Mutating a minibinder against an Actinobacillus LytTR-type protein

The target is an HTH LytTR-type domain-containing protein from Actinobacillus.

Target sequence: MSGFVDLVLARSGNKITVSRTAILFIEESLSEHNFTLLHCVGGITHVVVGAYPDITEKFPKFFPTSRSNSDSNIRVSINDWNLSYIEKSGEKTLVYFTENGVNVPVTHSYEEISKYFHSLE

Starting binder sequence: MRRKAVEITVEELAKMTIEKVTYKSANFTDVIARDKDGIYYDVTIYFDADGDIVFITALPRKTKQ

The predicted pose of the binder on its target:
């Protein structure tokens, strides 16, 4: 499998080639179902053409979950390559990435995510 | 049925009152905000590396708080 994925930026229509290891997590767009967000290293977020299921199909090794936000769960896919640690913070599970300051609250329990990490060994 | 958010502009957000920051990360911040009509929203603000706002979504809340 190539270390790079070719995508199209939603707003400009410009082509981009993204390194798989540059992606921290992929996020569903609730405002436009045909777009998907790629949160990348260096503080870069790409909005790309493609529905969340179609984009995440290109990244089958990412861990699918949702981020907890009020009454809505927003689907996200976590790149294990860029994981640093997880934290059980009360009833929340926080996922921290190697990119400083980037973290996401997820709907899987701490125990579920911890088990996932150990399954990678 | 999956609820649908709308994309809003920085100018539209500036007309709202931010009531609470519910989550903060370097690349996004979740807030509860209220518009001039008293409608509450779950708002997500996405940032680039320079701290500039790139993308904003707003989802009407089921509750008024």
């Amino acid at each position: 499998m190539s270390g790079f994925v070719d995508l199209v930026l939603a707003r400009s229509g410009n082509k981009i080639t993204v390194s798989r290891t540059a992606i921290l997590f992929i996020e569903e767009s609730l405002s436009e179902h045909n777009f998907t967000l790629l949160h990348c290293v260096g503080g870069i977020t790409h909005v790309v053409v493609g529905a969340y299921p179609d984009i995440t199909e290109k990244f089958p090794k990412f861990f699918p979950t949702s981020r907890s936000n009020s009454d809505s769960n927003i689907r996200v896919s976590i790149n294990d390559w860029n994981l640093s640690y997880i934290e059980k913070s009360g009833e929340k599970t926080l996922v921290y990435f190697t990119e400083n300051g980037v973290n996401v609250p997820v709907t899987h329990s701490y125990e579920e995510i911890s088990k996932y990490f150990h399954s990678l060994e | 049925m999956r609820r649908k958010a709308v994309e809003i502009t920085v100018e539209e957000l500036a007309k709202m009152t931010i009531e609470k920051v519910t989550y903060k990360s370097a690349n996004f911040t979740d807030v509860i905000a209220r518009d001039k009509d008293g409608i509450y929203y779950d708002v997500t603000i996405y940032f680039d590396a320079d701290g500039d706002i790139v993308f904003i979504t707003a989802l009407p809340r089921k509750t008024k708080q």

All structures and outcomes here are computed, with binding judged by a prediction model's score and never measured.

Round 1 gives the binder valine in place of Lys4 and asparagine in place of Arg61. Predicted binding is essentially unchanged. Both mutations sit in loops. Position 4 only grazes the target before and after, and asparagine keeps the hydrogen bond that arginine makes to target Ser70, so that bond seems not to need a long, charged side chain. New backbone hydrogen bonds from binder Lys62 and Thr63 to target Asp71 bring no evident gain. The starting design remains the running best.

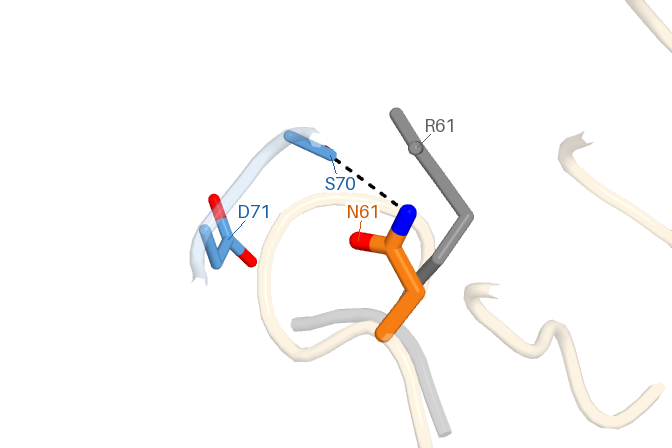
Asparagine in place of Arg61, with the old side chain in gray, the new one in orange, and target Ser70 and Asp71 in blue. Dashes in these pictures mark polar contacts in a single prediction; the text goes by what most predictions agree on, which may be fewer bonds.

Round 2 puts proline in place of Asn27, and the variant is superior by the score. In this binder loop, asparagine forms a hydrogen bond with target His39, whereas proline rests against target Phe25, His39 and Val102. A compact nonpolar ring probably suits this largely hydrophobic patch better than an amide does, and proline's restricted backbone may also steady the loop. Pro27 is carried forward.

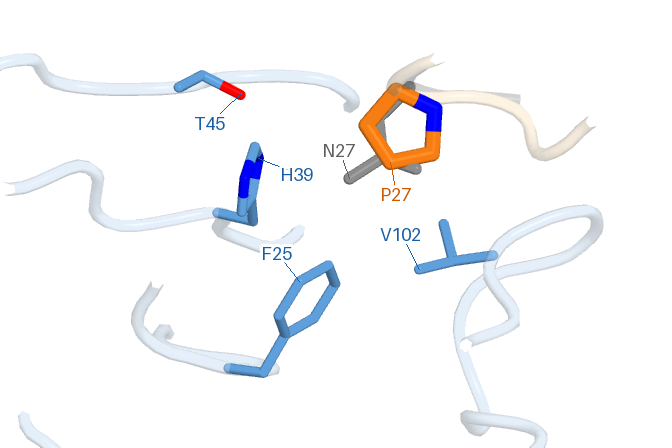
Proline in place of Asn27, with target Phe25, His39, Thr45 and Val102.

In round 3, the binder takes asparagine in place of Asp42 and lysine in place of Pro60. Predicted binding is improved. Asp42, on the binder's third strand, lies against target Asn69 and hydrogen-bonds to Ser70; asparagine bonds to target Asp71 instead. Binder Arg3 also gains a salt bridge to that aspartate. Removing a negative charge near an acidic residue is a plausible benefit. Position 60, on the fourth strand, makes no lasting contact either way, but replacing a proline could help the strand form, so neither mutation can take sole credit. Both enter the running best.

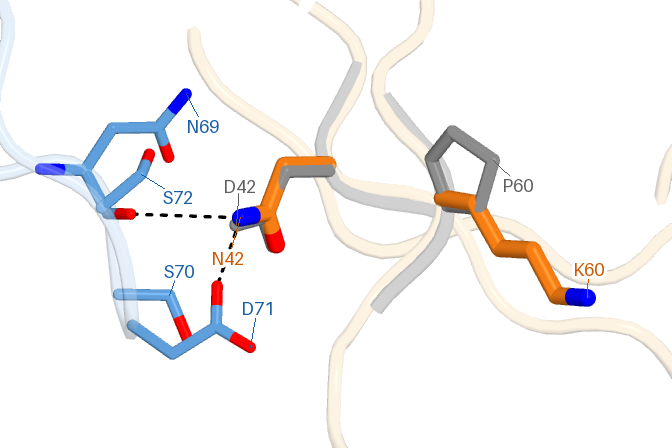
Asparagine in place of Asp42 and lysine in place of Pro60, with target Asn69, Ser70, Asp71 and Ser72.

Round 4 tries tryptophan in place of Tyr23, which proves inferior by the score. On the binder's first strand, tryptophan keeps tyrosine's contacts with target Leu94, Asn103 and Pro105, including the hydrogen bond to Asn103, and also reaches Asn69. Elsewhere, binder Thr22 and Asp30 gain hydrogen bonds to target Asn69, and binder Leu59 meets target Ser72. Meanwhile binder Thr44, Arg61 and Lys62 lose their bonds to target Asn69, Ser70 and Asp71, respectively. The larger ring may be pushing this polar network into a poorer arrangement. Tyr23 stays.

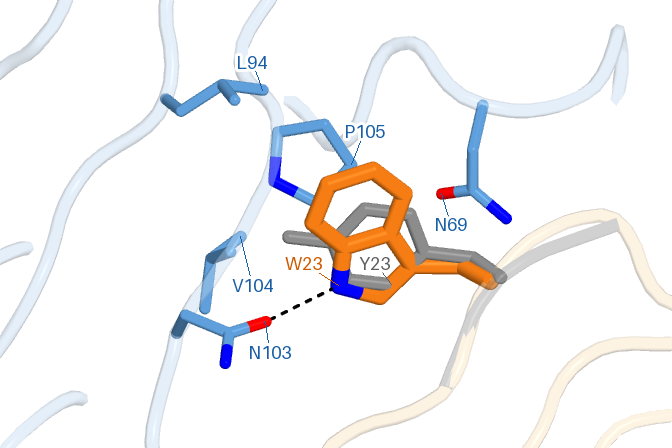
Tryptophan in place of Tyr23, among target Asn69, Leu94, Asn103 and Pro105.

Round 5 introduces isoleucine in place of both Val6 and Glu19, leaving predicted binding about the same. In its binder loop, position 6 just brushes target Ser31 with either side chain, and position 19, on the first strand, has no consistent partner. Neither seems placed to add much to the interface, and the running best stands.

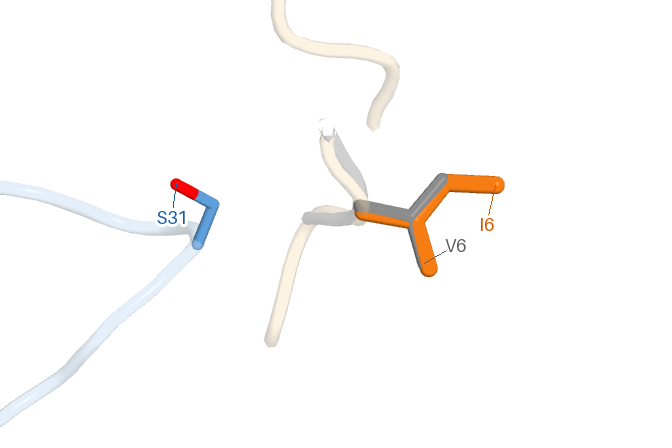
Isoleucine in place of Val6, beside target Ser31.

Round 6 puts glycine in place of both Ala5 and Ala49. Predicted binding is sharply reduced. In the running best, these loop alanines make backbone-to-backbone hydrogen bonds, Ala5 with target Leu30 and Ala49 with target Gly43, and each nestles against its partner. The variant cannot be placed reliably on the target, so its contacts are unknown. Glycine could make the same bonds, which suggests that the cost lies in looser loops or lost methyl packing, at either site or both. The alanines are retained.

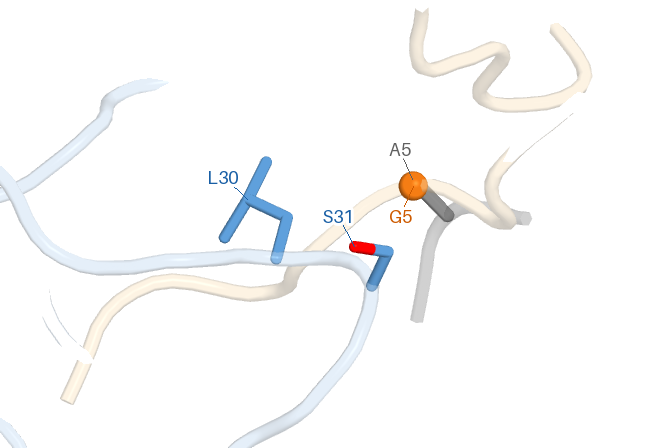
Glycine in place of Ala5, overlaid on the earlier design's pose, with target Leu30 and Ser31.

Round 7 combines glutamate in place of Val10 with phenylalanine in place of Tyr23. By the score, the variant is level with the running best. Position 10, in the binder's helix, holds no stable contact before or after. Phenylalanine lacks tyrosine's hydroxyl and loses the hydrogen bond to target Asn103, but its ring lies against Leu94, Asn103, Val104 and Pro105. Nearby, binder Ser25 gains a bond to target Asn103 and loses one to the backbone of Gly101. Read alongside round 4, this suggests that ring size matters more here than the hydroxyl. Neither mutation is kept.

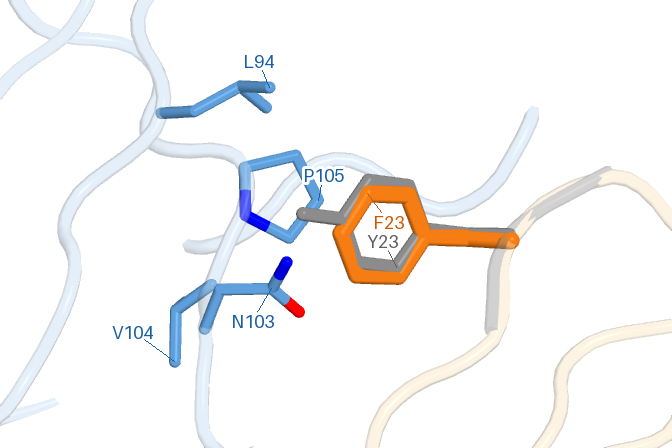
Phenylalanine in place of Tyr23, with target Leu94, Asn103, Val104 and Pro105.

Round 8 brings tyrosine in place of Phe47 and leucine in place of Phe55, and predicted binding is improved. On the binder's third strand, Phe47 only skims target Gly43 and Thr45. Tyr47 makes a backbone hydrogen bond to Thr45, and binder Asp48 gains a bond to that threonine's backbone. On the fourth strand, leucine keeps the contact with target Leu37 but gives up Val47, while binder Ala5 loses its packing against target Ser31. The gain may come from the third strand settling better against the target, though either mutation could cause that. Both join the running best.

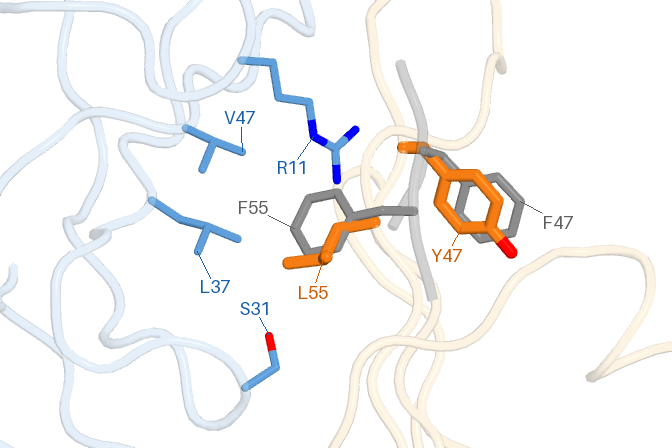
Leucine in place of Phe55 and tyrosine in place of Phe47, with target Arg11, Ser31, Leu37 and Val47.

Round 9 tests tyrosine in place of Met1 and glutamate in place of Pro27. The result is far inferior by the score, and no dependable bound structure emerges. Binder Met1 has no regular contact to lose, whereas Pro27 covers target Phe25, His39 and Val102. Burying a carboxylate against that patch would be costly, making glutamate the likelier cause, although the pair does not isolate it. Both are dropped.

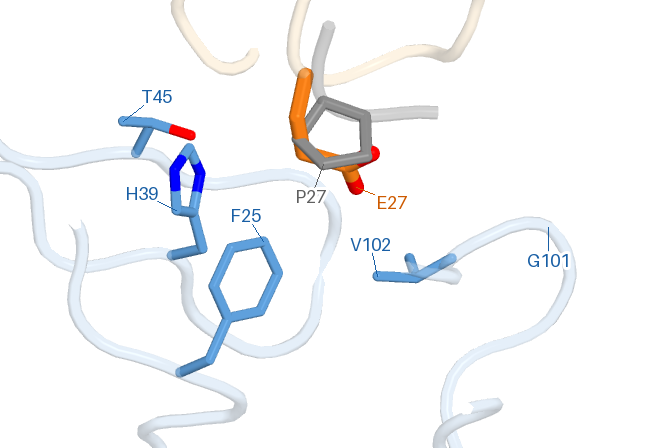
Glutamate in place of Pro27, with target Phe25, His39 and Val102.

With histidine in place of Lys4 and glycine in place of Ala26 in round 10, predicted binding is greatly reduced. Binder Lys4 hardly meets the target, but Ala26 holds its loop against target Gly101 and Val102 and shares a backbone hydrogen bond with Gly101. The variant's position is too uncertain to read contacts from. As in round 6, glycine may loosen a loop that needs a defined shape, though histidine could contribute. The running best stays as it is.

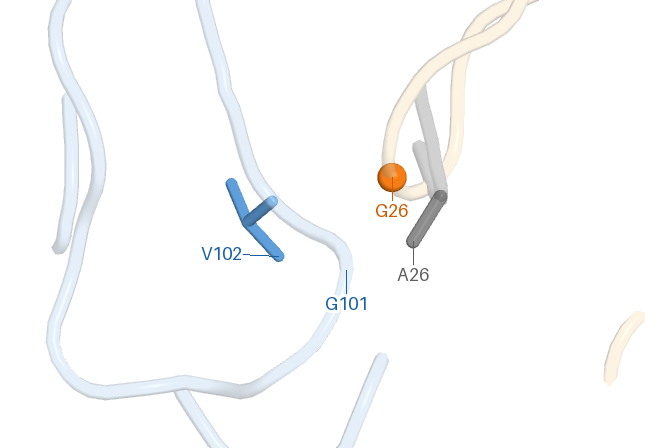
Glycine in place of Ala26, overlaid on the earlier design's pose, with target Gly101 and Val102.

Round 11 makes a single mutation, tyrosine in place of Pro27, and it is much inferior by the score. This time the loss belongs to binder position 27 alone. With no trustworthy complex to inspect, the likely explanation is that tyrosine is too bulky for the space by target Phe25, His39 and Val102. Losing proline's rigidity is probably only part of it, since the starting design docks with asparagine here. Proline remains.

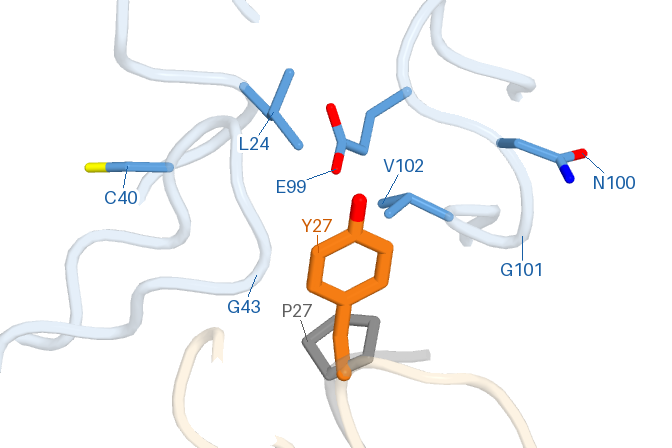
Tyrosine in place of Pro27, overlaid on the earlier design's pose, with target Leu24, Cys40, Gly101 and Val102.

Round 12 uses aspartate in place of Tyr46 and glycine in place of Arg61. Predicted binding is reduced by a wide margin, and the binder has no clear placement. Tyr46, on its third strand, lies across target Glu27, Leu37 and His39 and hydrogen-bonds to Glu27 and Arg67. Aspartate would remove the ring and bring a negative charge near Glu27. Glycine may also forfeit binder Arg61's bond to target Ser70, so the loss could be shared. Neither is adopted.

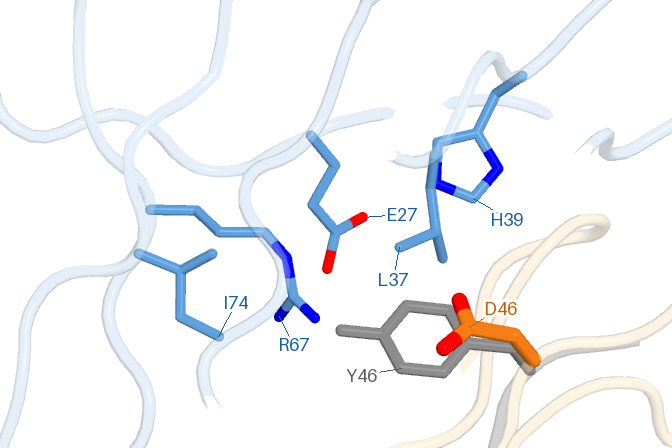
Aspartate in place of Tyr46, with target Glu27, Leu37, His39 and Arg67.

In round 13, glutamine in place of Glu7 accompanies phenylalanine in place of Leu59. By the score, this design is far inferior. Binder Glu7 forms a salt bridge from its loop to target Arg11, which neutral glutamine cannot reproduce. Binder Leu59, on the fourth strand, lightly touches target Leu30 and Ser72, where a larger ring might crowd. The predicted complex is too unreliable to separate these explanations, and both mutations are set aside.

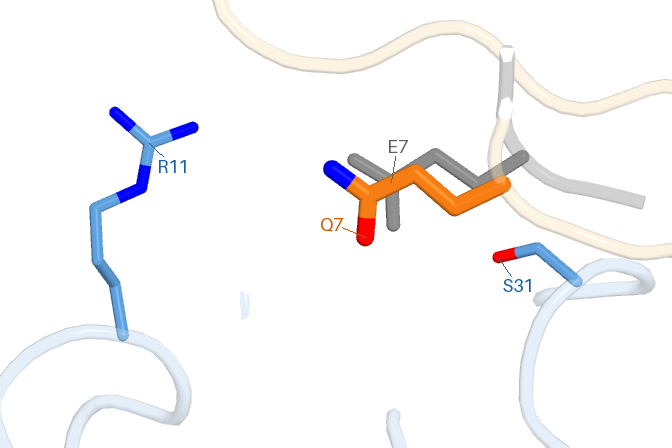
Glutamine in place of Glu7, with target Arg11 and Ser31.

Round 14 pairs tyrosine in place of Glu7 with tryptophan in place of Tyr23. Predicted binding is strongly reduced, with no convincing docked arrangement. Tryptophan alone, beside target Leu94 and Pro105, causes a milder loss in round 4. The steeper fall points toward the missing salt bridge to target Arg11, although the running best has changed between those rounds. The variant is discarded.

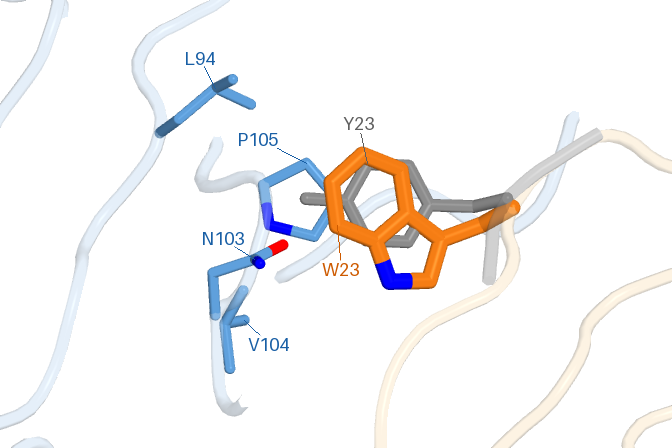
Tryptophan in place of Tyr23, with target Leu94, Asn103, Val104 and Pro105.

Round 15 has lysine in place of Glu7 and tryptophan in place of Phe28, a combination greatly inferior by the score. Lysine would set a positive charge opposite target Arg11. Phe28, on the binder's second strand, leans on target Phe25 and Arg67, where tryptophan may not fit. No firm structure is predicted, and either mutation could be responsible. The running best is retained.

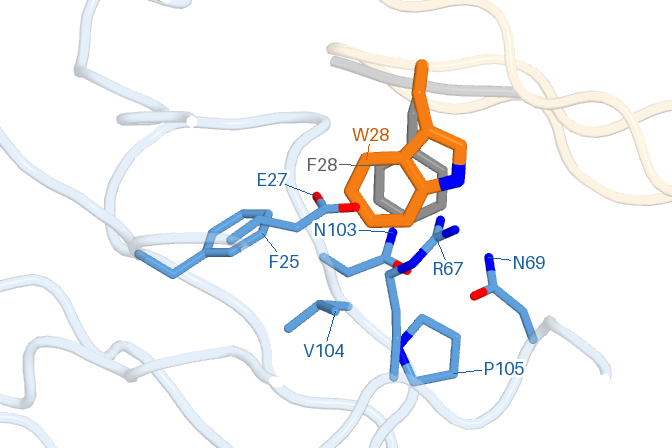
Tryptophan in place of Phe28, with target Phe25, Glu27, Arg67 and Asn69.

Round 16 places leucine in place of Val6 and glutamate in place of Tyr46. Predicted binding is severely reduced, and the new contacts cannot be established. Binder position 6 is peripheral and accepts isoleucine in round 5, so suspicion falls on position 46. Glutamate reaches farther than aspartate, but would likewise lose the aromatic packing and confront target Glu27 with a like charge. Neither mutation is carried forward.

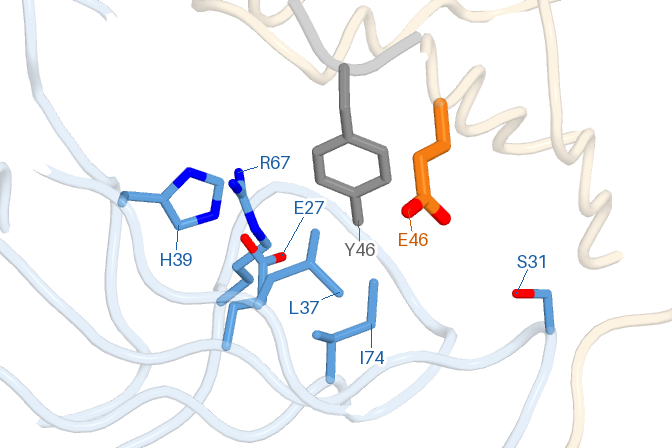
Glutamate in place of Tyr46, with target Glu27, Leu37, His39 and Arg67.

The overall best is the design from round 8, which carries Pro27, Asn42, Tyr47, Leu55 and Lys60. It is far superior to the start by the score, and its interface is predicted with confidence.

Final binder sequence: MRRKAVEITVEELAKMTIEKVTYKSAPFTDVIARDKDGIYYNVTIYYDADGDIVLITALKRKTKQ

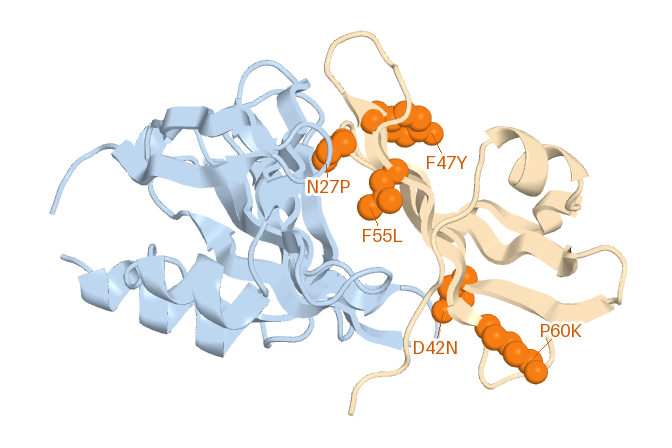
The whole final complex, with the target in pale blue, the binder in pale orange and the side chains that differ from the start as orange spheres.

The predictions favor a binder that covers the target's nonpolar patches with closely fitting side chains. Proline at binder position 27, against target Phe25, His39 and Val102, is the only gain traced to a single mutation. Binder position 23 suits tyrosine or phenylalanine against target Leu94 and Pro105. Paired mutations suggest keeping binder Phe28 by target Phe25 and Arg67, Tyr46 across target Glu27, Leu37 and His39, and Glu7 opposite target Arg11. They also support alanine at binder positions 5, 26 and 49, where the two backbones meet. Neutral Asn42 near target Asp71 is favored together with Lys60, as is Tyr47 by target Thr45 together with Leu55.

The predictions disfavor extra bulk at binder positions 23 and 27, and possibly at 28 and 59. On the less direct evidence of paired mutations, they also argue against acidic side chains at 27 and 46, losing the negative charge at 7, and glycine in the loops that hydrogen-bond to the target.